# Replacements in a nanobody against a bacterial N-acetyltransferase domain-containing protein

Target sequence: MSNTVVLRTAVAGDAAPLAATIAAAFEQYRGRLIPESGAFRETAEAISRELADGTDAIIAEQNGETLGCVMIKAGQDDLYFGRLAVVPSARGRGIARRLVEAVEAEAARRELTAVRLSVRLVLTENQRLFTALGYVETSREAHPGFDHPTSINMRKSLPPNRVPGSHRLNHGAQQL

Starting nanobody (VHH) sequence: EVQLVESGGGLVQAGGSLRLSCVASGIESFGDYVAWYRQPPGNERDWVATIEGRSTYYADSVKGRFTVSRDNAKNTLYLQMNSLEPEDTATYYCWDEFYEIWGQGTLVTVSS

The site on this N-acetyltransferase domain-containing protein combined charged helical residues (Arg41, Arg49, Glu50), a strand surface around Lys73 and Tyr80, and a loop carrying His143 and Pro144. In the starting binder, CDR1 ran along target residues Lys73 to Gln76 and joined CDR2 in contacting the helical residues. CDR3 reached all three regions, and framework residues added further contacts.

All structures were predicted, and every effect reported here rests on a computed assessment of the interface, not on a measurement. Residues are numbered sequentially along each chain, not by an antibody scheme. Each mutant was made from, and compared with, the best design so far, called the baseline.

## F98Y

F98Y was predicted to weaken binding greatly. In CDR3, Phe98 had rested against the target's Lys73, Tyr80 and Phe81, whereas the mutant could not be placed reliably on the target. Tyrosine adds only a hydroxyl, so the cost may have come from burying a polar group without a partner. Phe98 was retained.

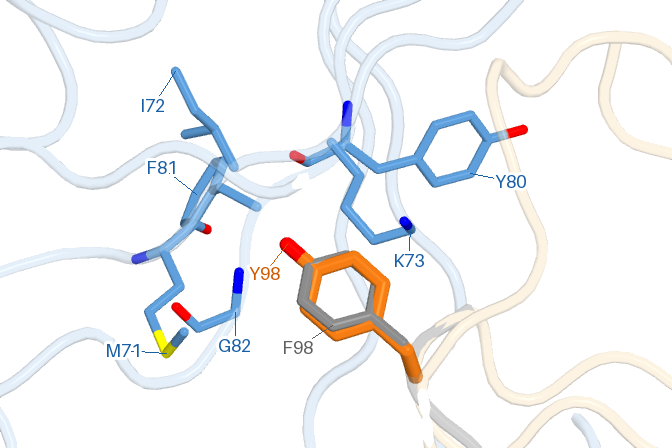
F98Y laid onto the earlier pose, with the old side chain gray, the new one orange, and target Met71, Ile72, Lys73, Tyr80, Phe81 and Gly82 blue. These views use one predicted model apiece and draw its polar contacts as dashes; the description keeps to bonds found in a majority of the models.

## R54D

The R54D mutant was classed as roughly neutral for predicted affinity. Arg54 in CDR2 only grazed the target's Arg49, and aspartate did the same. Reversing a charge near an arginine might seem attractive, but this contact was probably too peripheral for the sign to matter. The baseline stayed as it was.

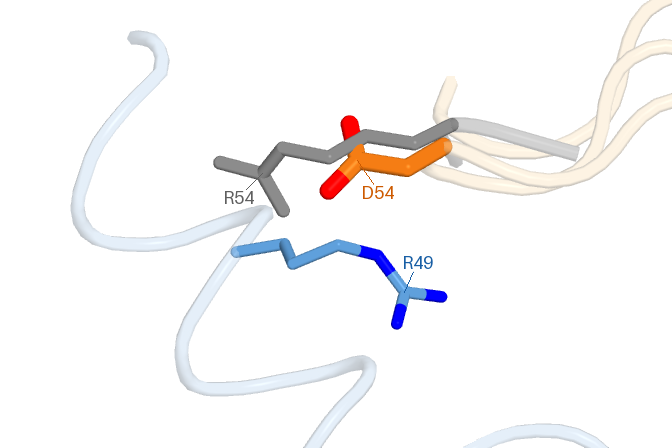
R54D beside target Arg49.

## D32F

D32F was predicted to make the nanobody a much looser binder than the baseline. Asp32 in CDR1 had formed a salt bridge with target Arg49 while lying against the similarly charged Glu50. With phenylalanine, no dependable complex emerged. Any relief from repulsion was apparently outweighed by losing the bridge and setting a bulky nonpolar ring among charged residues. Asp32 stayed.

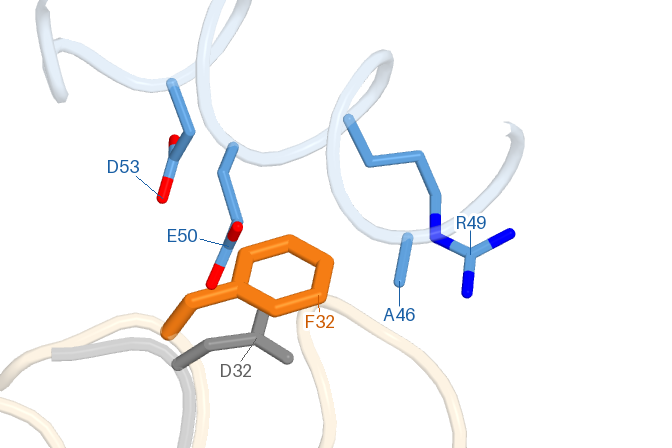
D32F with target Ala46, Arg49, Glu50 and Asp53.

## G31E

For the G31E mutant, the computed strength of binding shrank sharply. Gly31 in CDR1 had made only glancing contact with target Lys73, and the mutant's binding position was uncertain. Glutamate could in principle pair with that lysine, but the loop may have needed the small size or backbone freedom of glycine. The replacement was dropped.

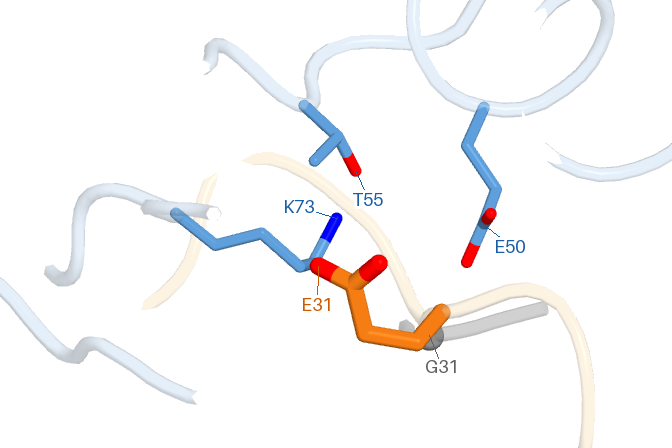
G31E laid onto the earlier pose, with target Glu50, Thr55 and Lys73.

## E28D

In the E28D mutant, the binder's predicted hold on the target was stronger. Glu28 in CDR1 had made a backbone-to-backbone hydrogen bond with target Ala74. Asp28 kept that bond and also packed against Ala74, suggesting that the shorter acid fitted more snugly. Elsewhere, binder Glu44 no longer lay close to the like charge of target Asp147. This mutant became the baseline.

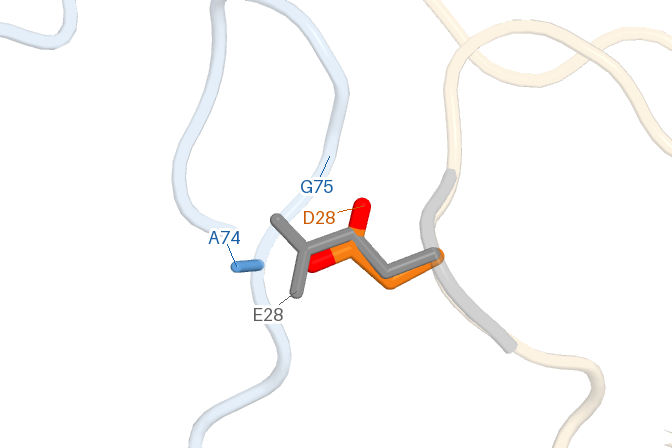
E28D with target Ala74 and Gly75.

## F30M

F30M greatly strengthened predicted binding. Both the old and the new CDR1 residue hydrogen-bonded to target Lys73 through the backbone, so the local contact did not explain the gain.

The differences lay elsewhere. Binder Ile27 gained packing against target Tyr80, binder Glu52 against target Arg41, and binder Glu100 against target His143, while binder Glu97 lost its salt bridge to target Arg83. A flexible methionine may have let the loops settle more closely than the rigid ring had allowed. The baseline now carried E28D and F30M.

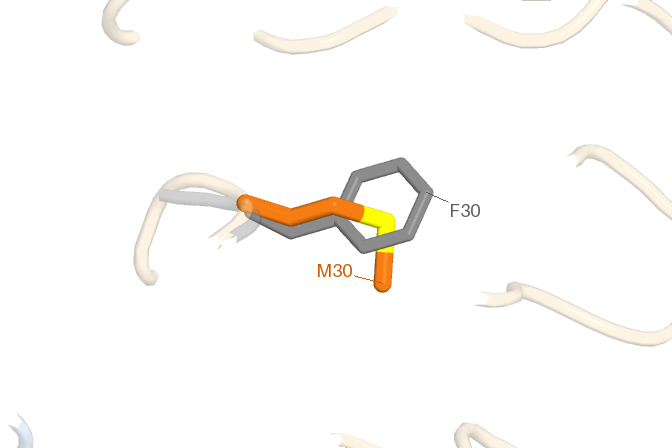
F30M, with no target residue near enough to be drawn.

## D28S

The D28S mutant was predicted to associate far less readily than the baseline. Serine preserved the main-chain bond to target Ala74, but exchanged the aspartate's packing for another hydrogen bond to that residue's backbone. At the binder's N-terminus, Val2 lost its contacts with target Tyr80, and Glu1 stopped packing against target Arg116. New polar contacts, including those from binder Glu97 to target Gly38 and Arg83, evidently did not compensate. Asp28 was kept.

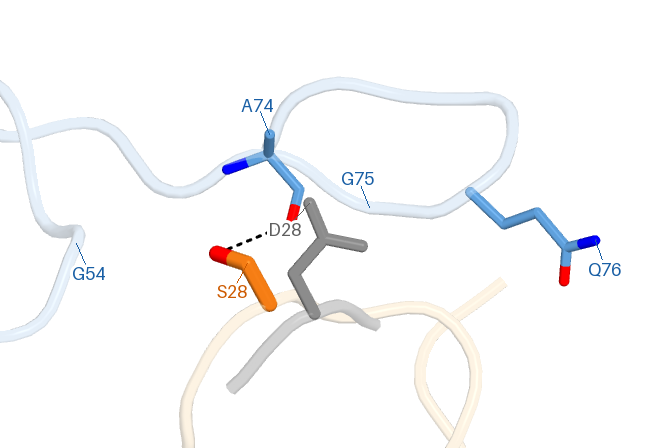
D28S with target Gly54, Ala74, Gly75 and Gln76.

## Y99I

The prediction classed Y99I as strongly affinity-reducing. Tyr99 in CDR3 had lain against target Lys73 and Tyr80, with its backbone hydrogen-bonded to target Ser118. Isoleucine retained only the Tyr80 contact, probably because a short branched chain could not span the surface covered by the ring. Some contacts formed elsewhere, but binder Glu1 and Val2 lost their backbone bonds to target Asp78 and Tyr80. Tyr99 stayed.

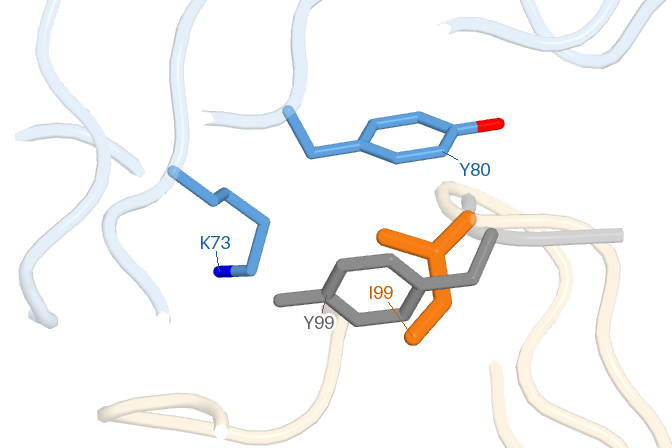
Y99I with target Lys73 and Tyr80.

## F98M

F98M was expected to give a far looser binder. In this baseline, binder Phe98 sat against target Lys73, Phe81 and Gly82, and with methionine the complex could not be modelled with confidence. Hydrophobic character alone seemed insufficient here, which pointed to a need for a broad, rigid ring. The replacement was not carried forward.

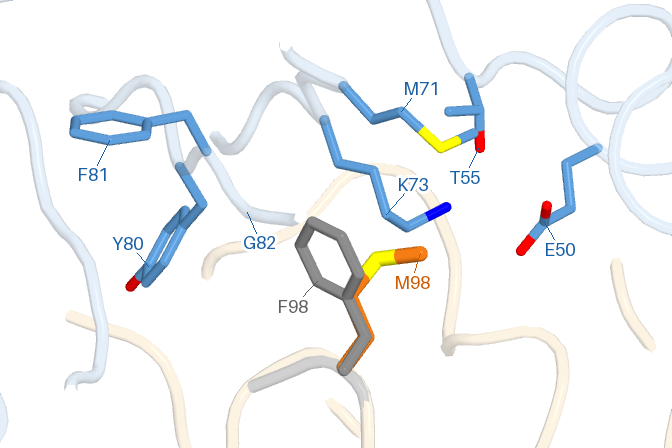
F98M laid onto the earlier pose, with target Glu50, Thr55, Met71, Lys73, Tyr80, Phe81 and Gly82.

## Y33D

With Y33D, modelled binding strength fell steeply. Tyr33 in CDR1 had packed against target Arg41, and aspartate formed a salt bridge with it instead. Meanwhile, binder Glu52 lost its packing against that arginine, and binder Glu97 gave up its bridge to it for contacts with target Gly38 and Arg83. The added acid appeared to displace an existing partner while removing a useful aromatic surface. Tyr33 was retained.

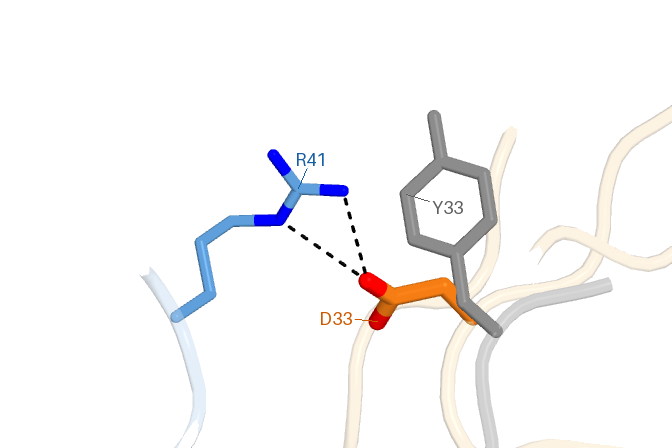
Y33D beside target Arg41.

## E52K

In the E52K mutant, the computed hold on the target was much weaker. Glu52 in CDR2 had both packed against target Arg41 and formed a salt bridge with it, whereas lysine put a positive charge beside it. Binder Tyr33 and Glu97 also lost their contacts with that arginine, suggesting that repulsion disturbed the whole cluster. Extra packing by binder Phe98 did not rescue the mutant, and Glu52 stayed.

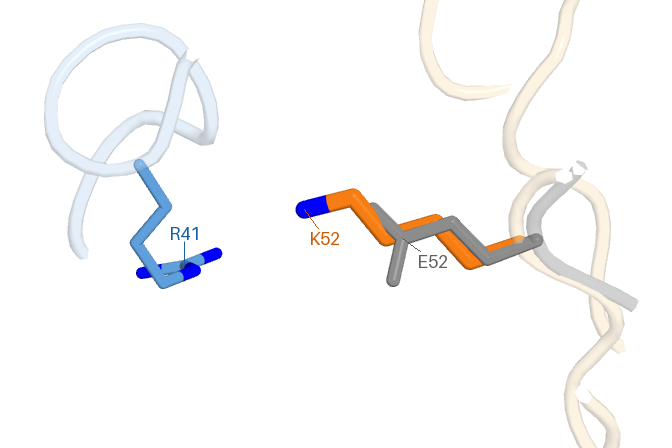
E52K beside target Arg41.

## D28G

D28G greatly weakened predicted binding. Glycine maintained the backbone bond to target Ala74 but lost the packing, and binder Glu1 lost its contacts with target Asp78 and Arg116. As in the serine mutant, binder Glu97 gained contacts with target Gly38 and Arg83 to no overall benefit. Both results suggested that the aspartate side chain helped seat CDR1 and the N-terminus together. Asp28 remained.

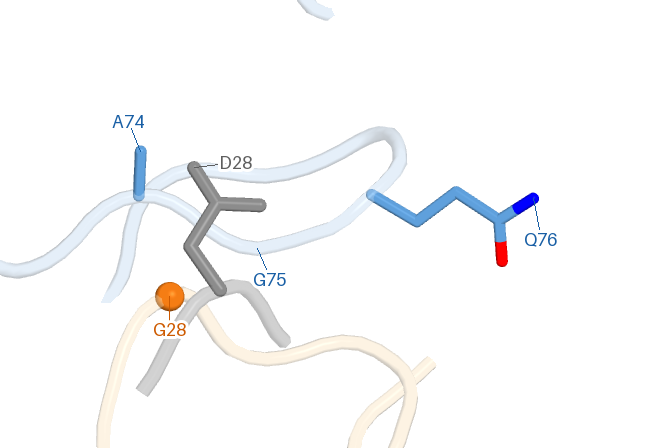
D28G with target Ala74, Gly75 and Gln76.

## S29G

The S29G mutant was classed as sharply lowering predicted affinity. Ser29 in CDR1 had hydrogen-bonded to target Lys73, and without it no reliable binding arrangement was found. Glycine removes the hydroxyl and loosens the backbone, and either could have contributed. The baseline was unchanged.

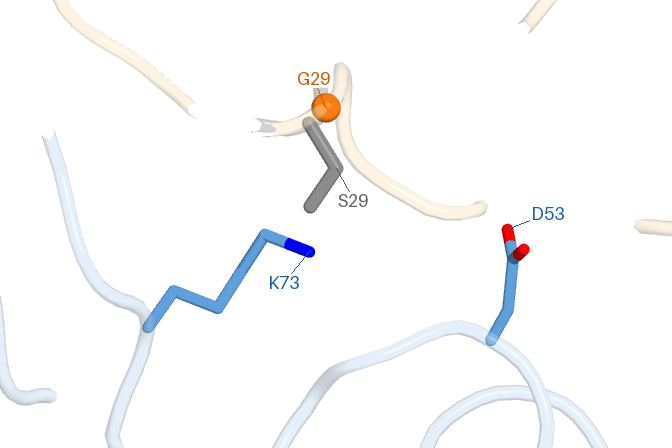
S29G with target Asp53 and Lys73.

## R54I

R54I was predicted to leave the binder much looser than the baseline. Binder Arg54 had only brushed target Arg49, yet the mutant could not be positioned confidently. So slight a contact did not explain the loss. Since aspartate had been tolerated in the starting design, this CDR2 position may suit polar residues better than a branched hydrophobic one. Arg54 was kept.

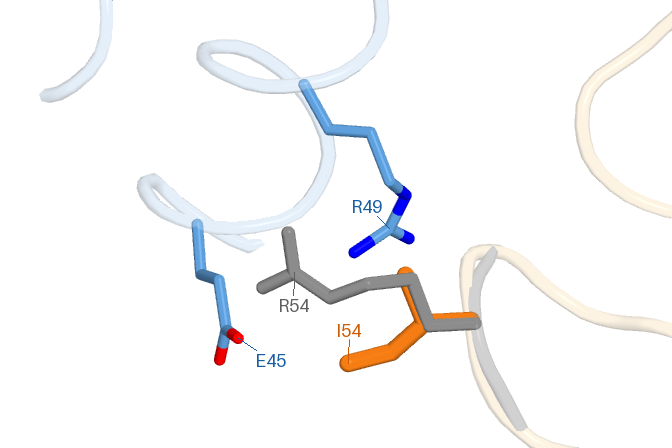
R54I laid onto the earlier pose, with target Glu45 and Arg49.

## E97N

The E97N mutant was computed to associate much less readily than the baseline. Glu97 in CDR3 had formed a salt bridge with target Arg41. Asparagine is shorter and neutral, and the mutant's placement was uncertain, consistent with a need for charge, reach or both. Glu97 stayed.

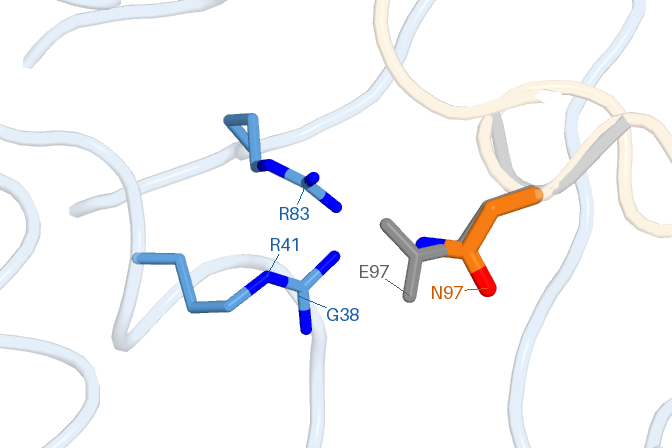
E97N laid onto the earlier pose, with target Gly38, Arg41 and Arg83.

## W95S

With W95S, the binder's modelled grip was far weaker. Trp95 in CDR3 had rested against the target loop at His143 and Pro144, and the serine mutant gave no trustworthy complex. Histidine and proline rings both pack well against an indole, a surface that a small polar side chain presumably could not replace. Trp95 was retained.

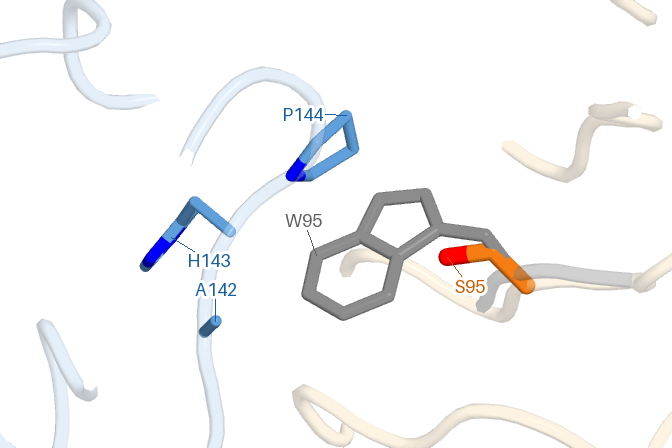
W95S laid onto the earlier pose, with target Ala142, His143 and Pro144.

## E97S

E97S was predicted to weaken binding severely. Like asparagine, serine could not reproduce the salt bridge from binder Glu97 to target Arg41, and the binding position was again unresolved. This supported the inference that a short polar group was no substitute for the long acidic side chain. The replacement was dropped.

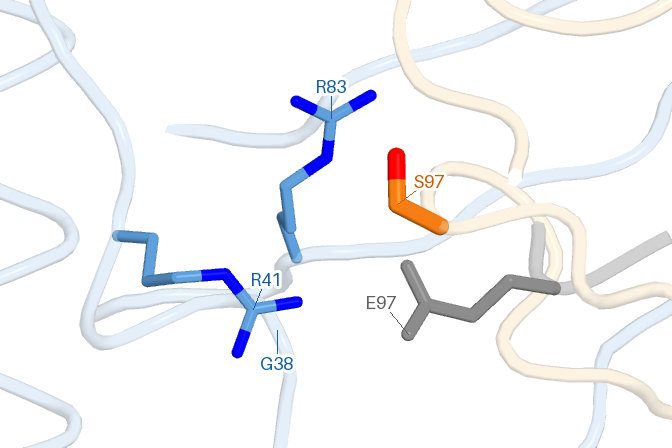
E97S with target Gly38, Arg41 and Arg83.

## F98W

The prediction classed F98W as affinity-enhancing. Binder Phe98 had packed against target Lys73, Phe81 and Gly82. Tryptophan kept Lys73 and Gly82, gave up Phe81, and reached Met71 and Arg83. The close approach of like charges between binder Asp32 and target Glu50 also disappeared. The indole probably covered this surface more fully, supplying the flat face that methionine lacked without the projecting hydroxyl of tyrosine. F98W was carried forward.

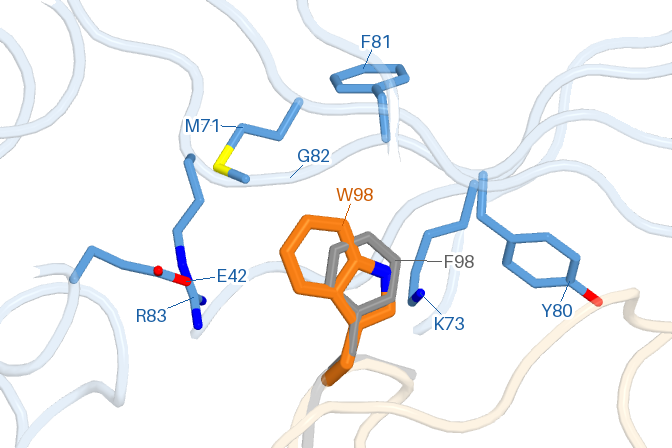
F98W with target Glu42, Met71, Lys73, Tyr80, Phe81, Gly82 and Arg83.

## The combined design: E28D, F30M and F98W

The best design carried E28D, F30M and F98W. It was predicted to bind far better than the starting nanobody, and its interface was modelled with confidence.

Final sequence: EVQLVESGGGLVQAGGSLRLSCVASGIDSMGDYVAWYRQPPGNERDWVATIEGRSTYYADSVKGRFTVSRDNAKNTLYLQMNSLEPEDTATYYCWDEWYEIWGQGTLVTVSS

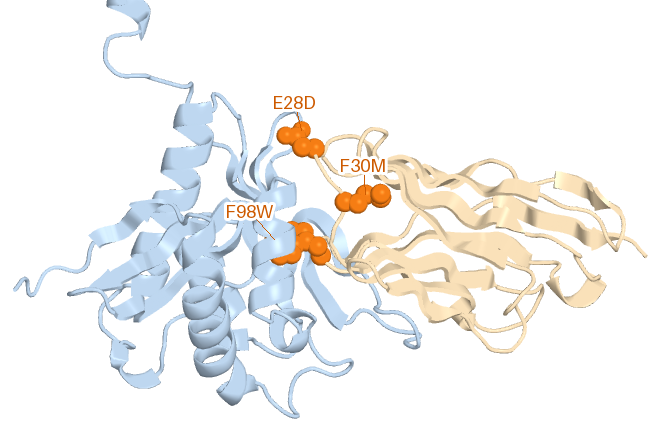
The whole final complex, with the target pale blue, the binder pale orange, and the side chains changed by E28D, F30M and F98W as orange spheres.

## What this target wants from a binder

The predictions favored large aromatic side chains in CDR3: Trp95 against target His143 and Pro144, Trp98 across target Met71, Lys73, Gly82 and Arg83, and Tyr99 against target Lys73 and Tyr80. Around target Arg41, they favored the binder's acidic Glu52 and Glu97 together with the ring of Tyr33.

In CDR1, the preferred residues were Asp28 against target Ala74, Ser29 bonded to target Lys73, and Asp32 paired with target Arg49. Binder Met30 and Gly31 were also favored, perhaps for their effect on loop shape. Other contacts were never tested by replacement, including those of binder Glu1 and Val2 with target Asp78, Tyr80 and Arg116, and of binder Glu100 with target Ser118, Arg120, His143 and Ser151.

The predictions disfavored nonaromatic replacements at binder positions 33, 95, 98 and 99, tyrosine at 98, a positive charge at 52, and short neutral residues at 97. They also went against serine or glycine at 28, glycine at 29, glutamate at 31, and the hydrophobic residues tried at 32 and 54. A new salt bridge or hydrogen bond was not enough to improve predicted binding when established packing was lost along the way.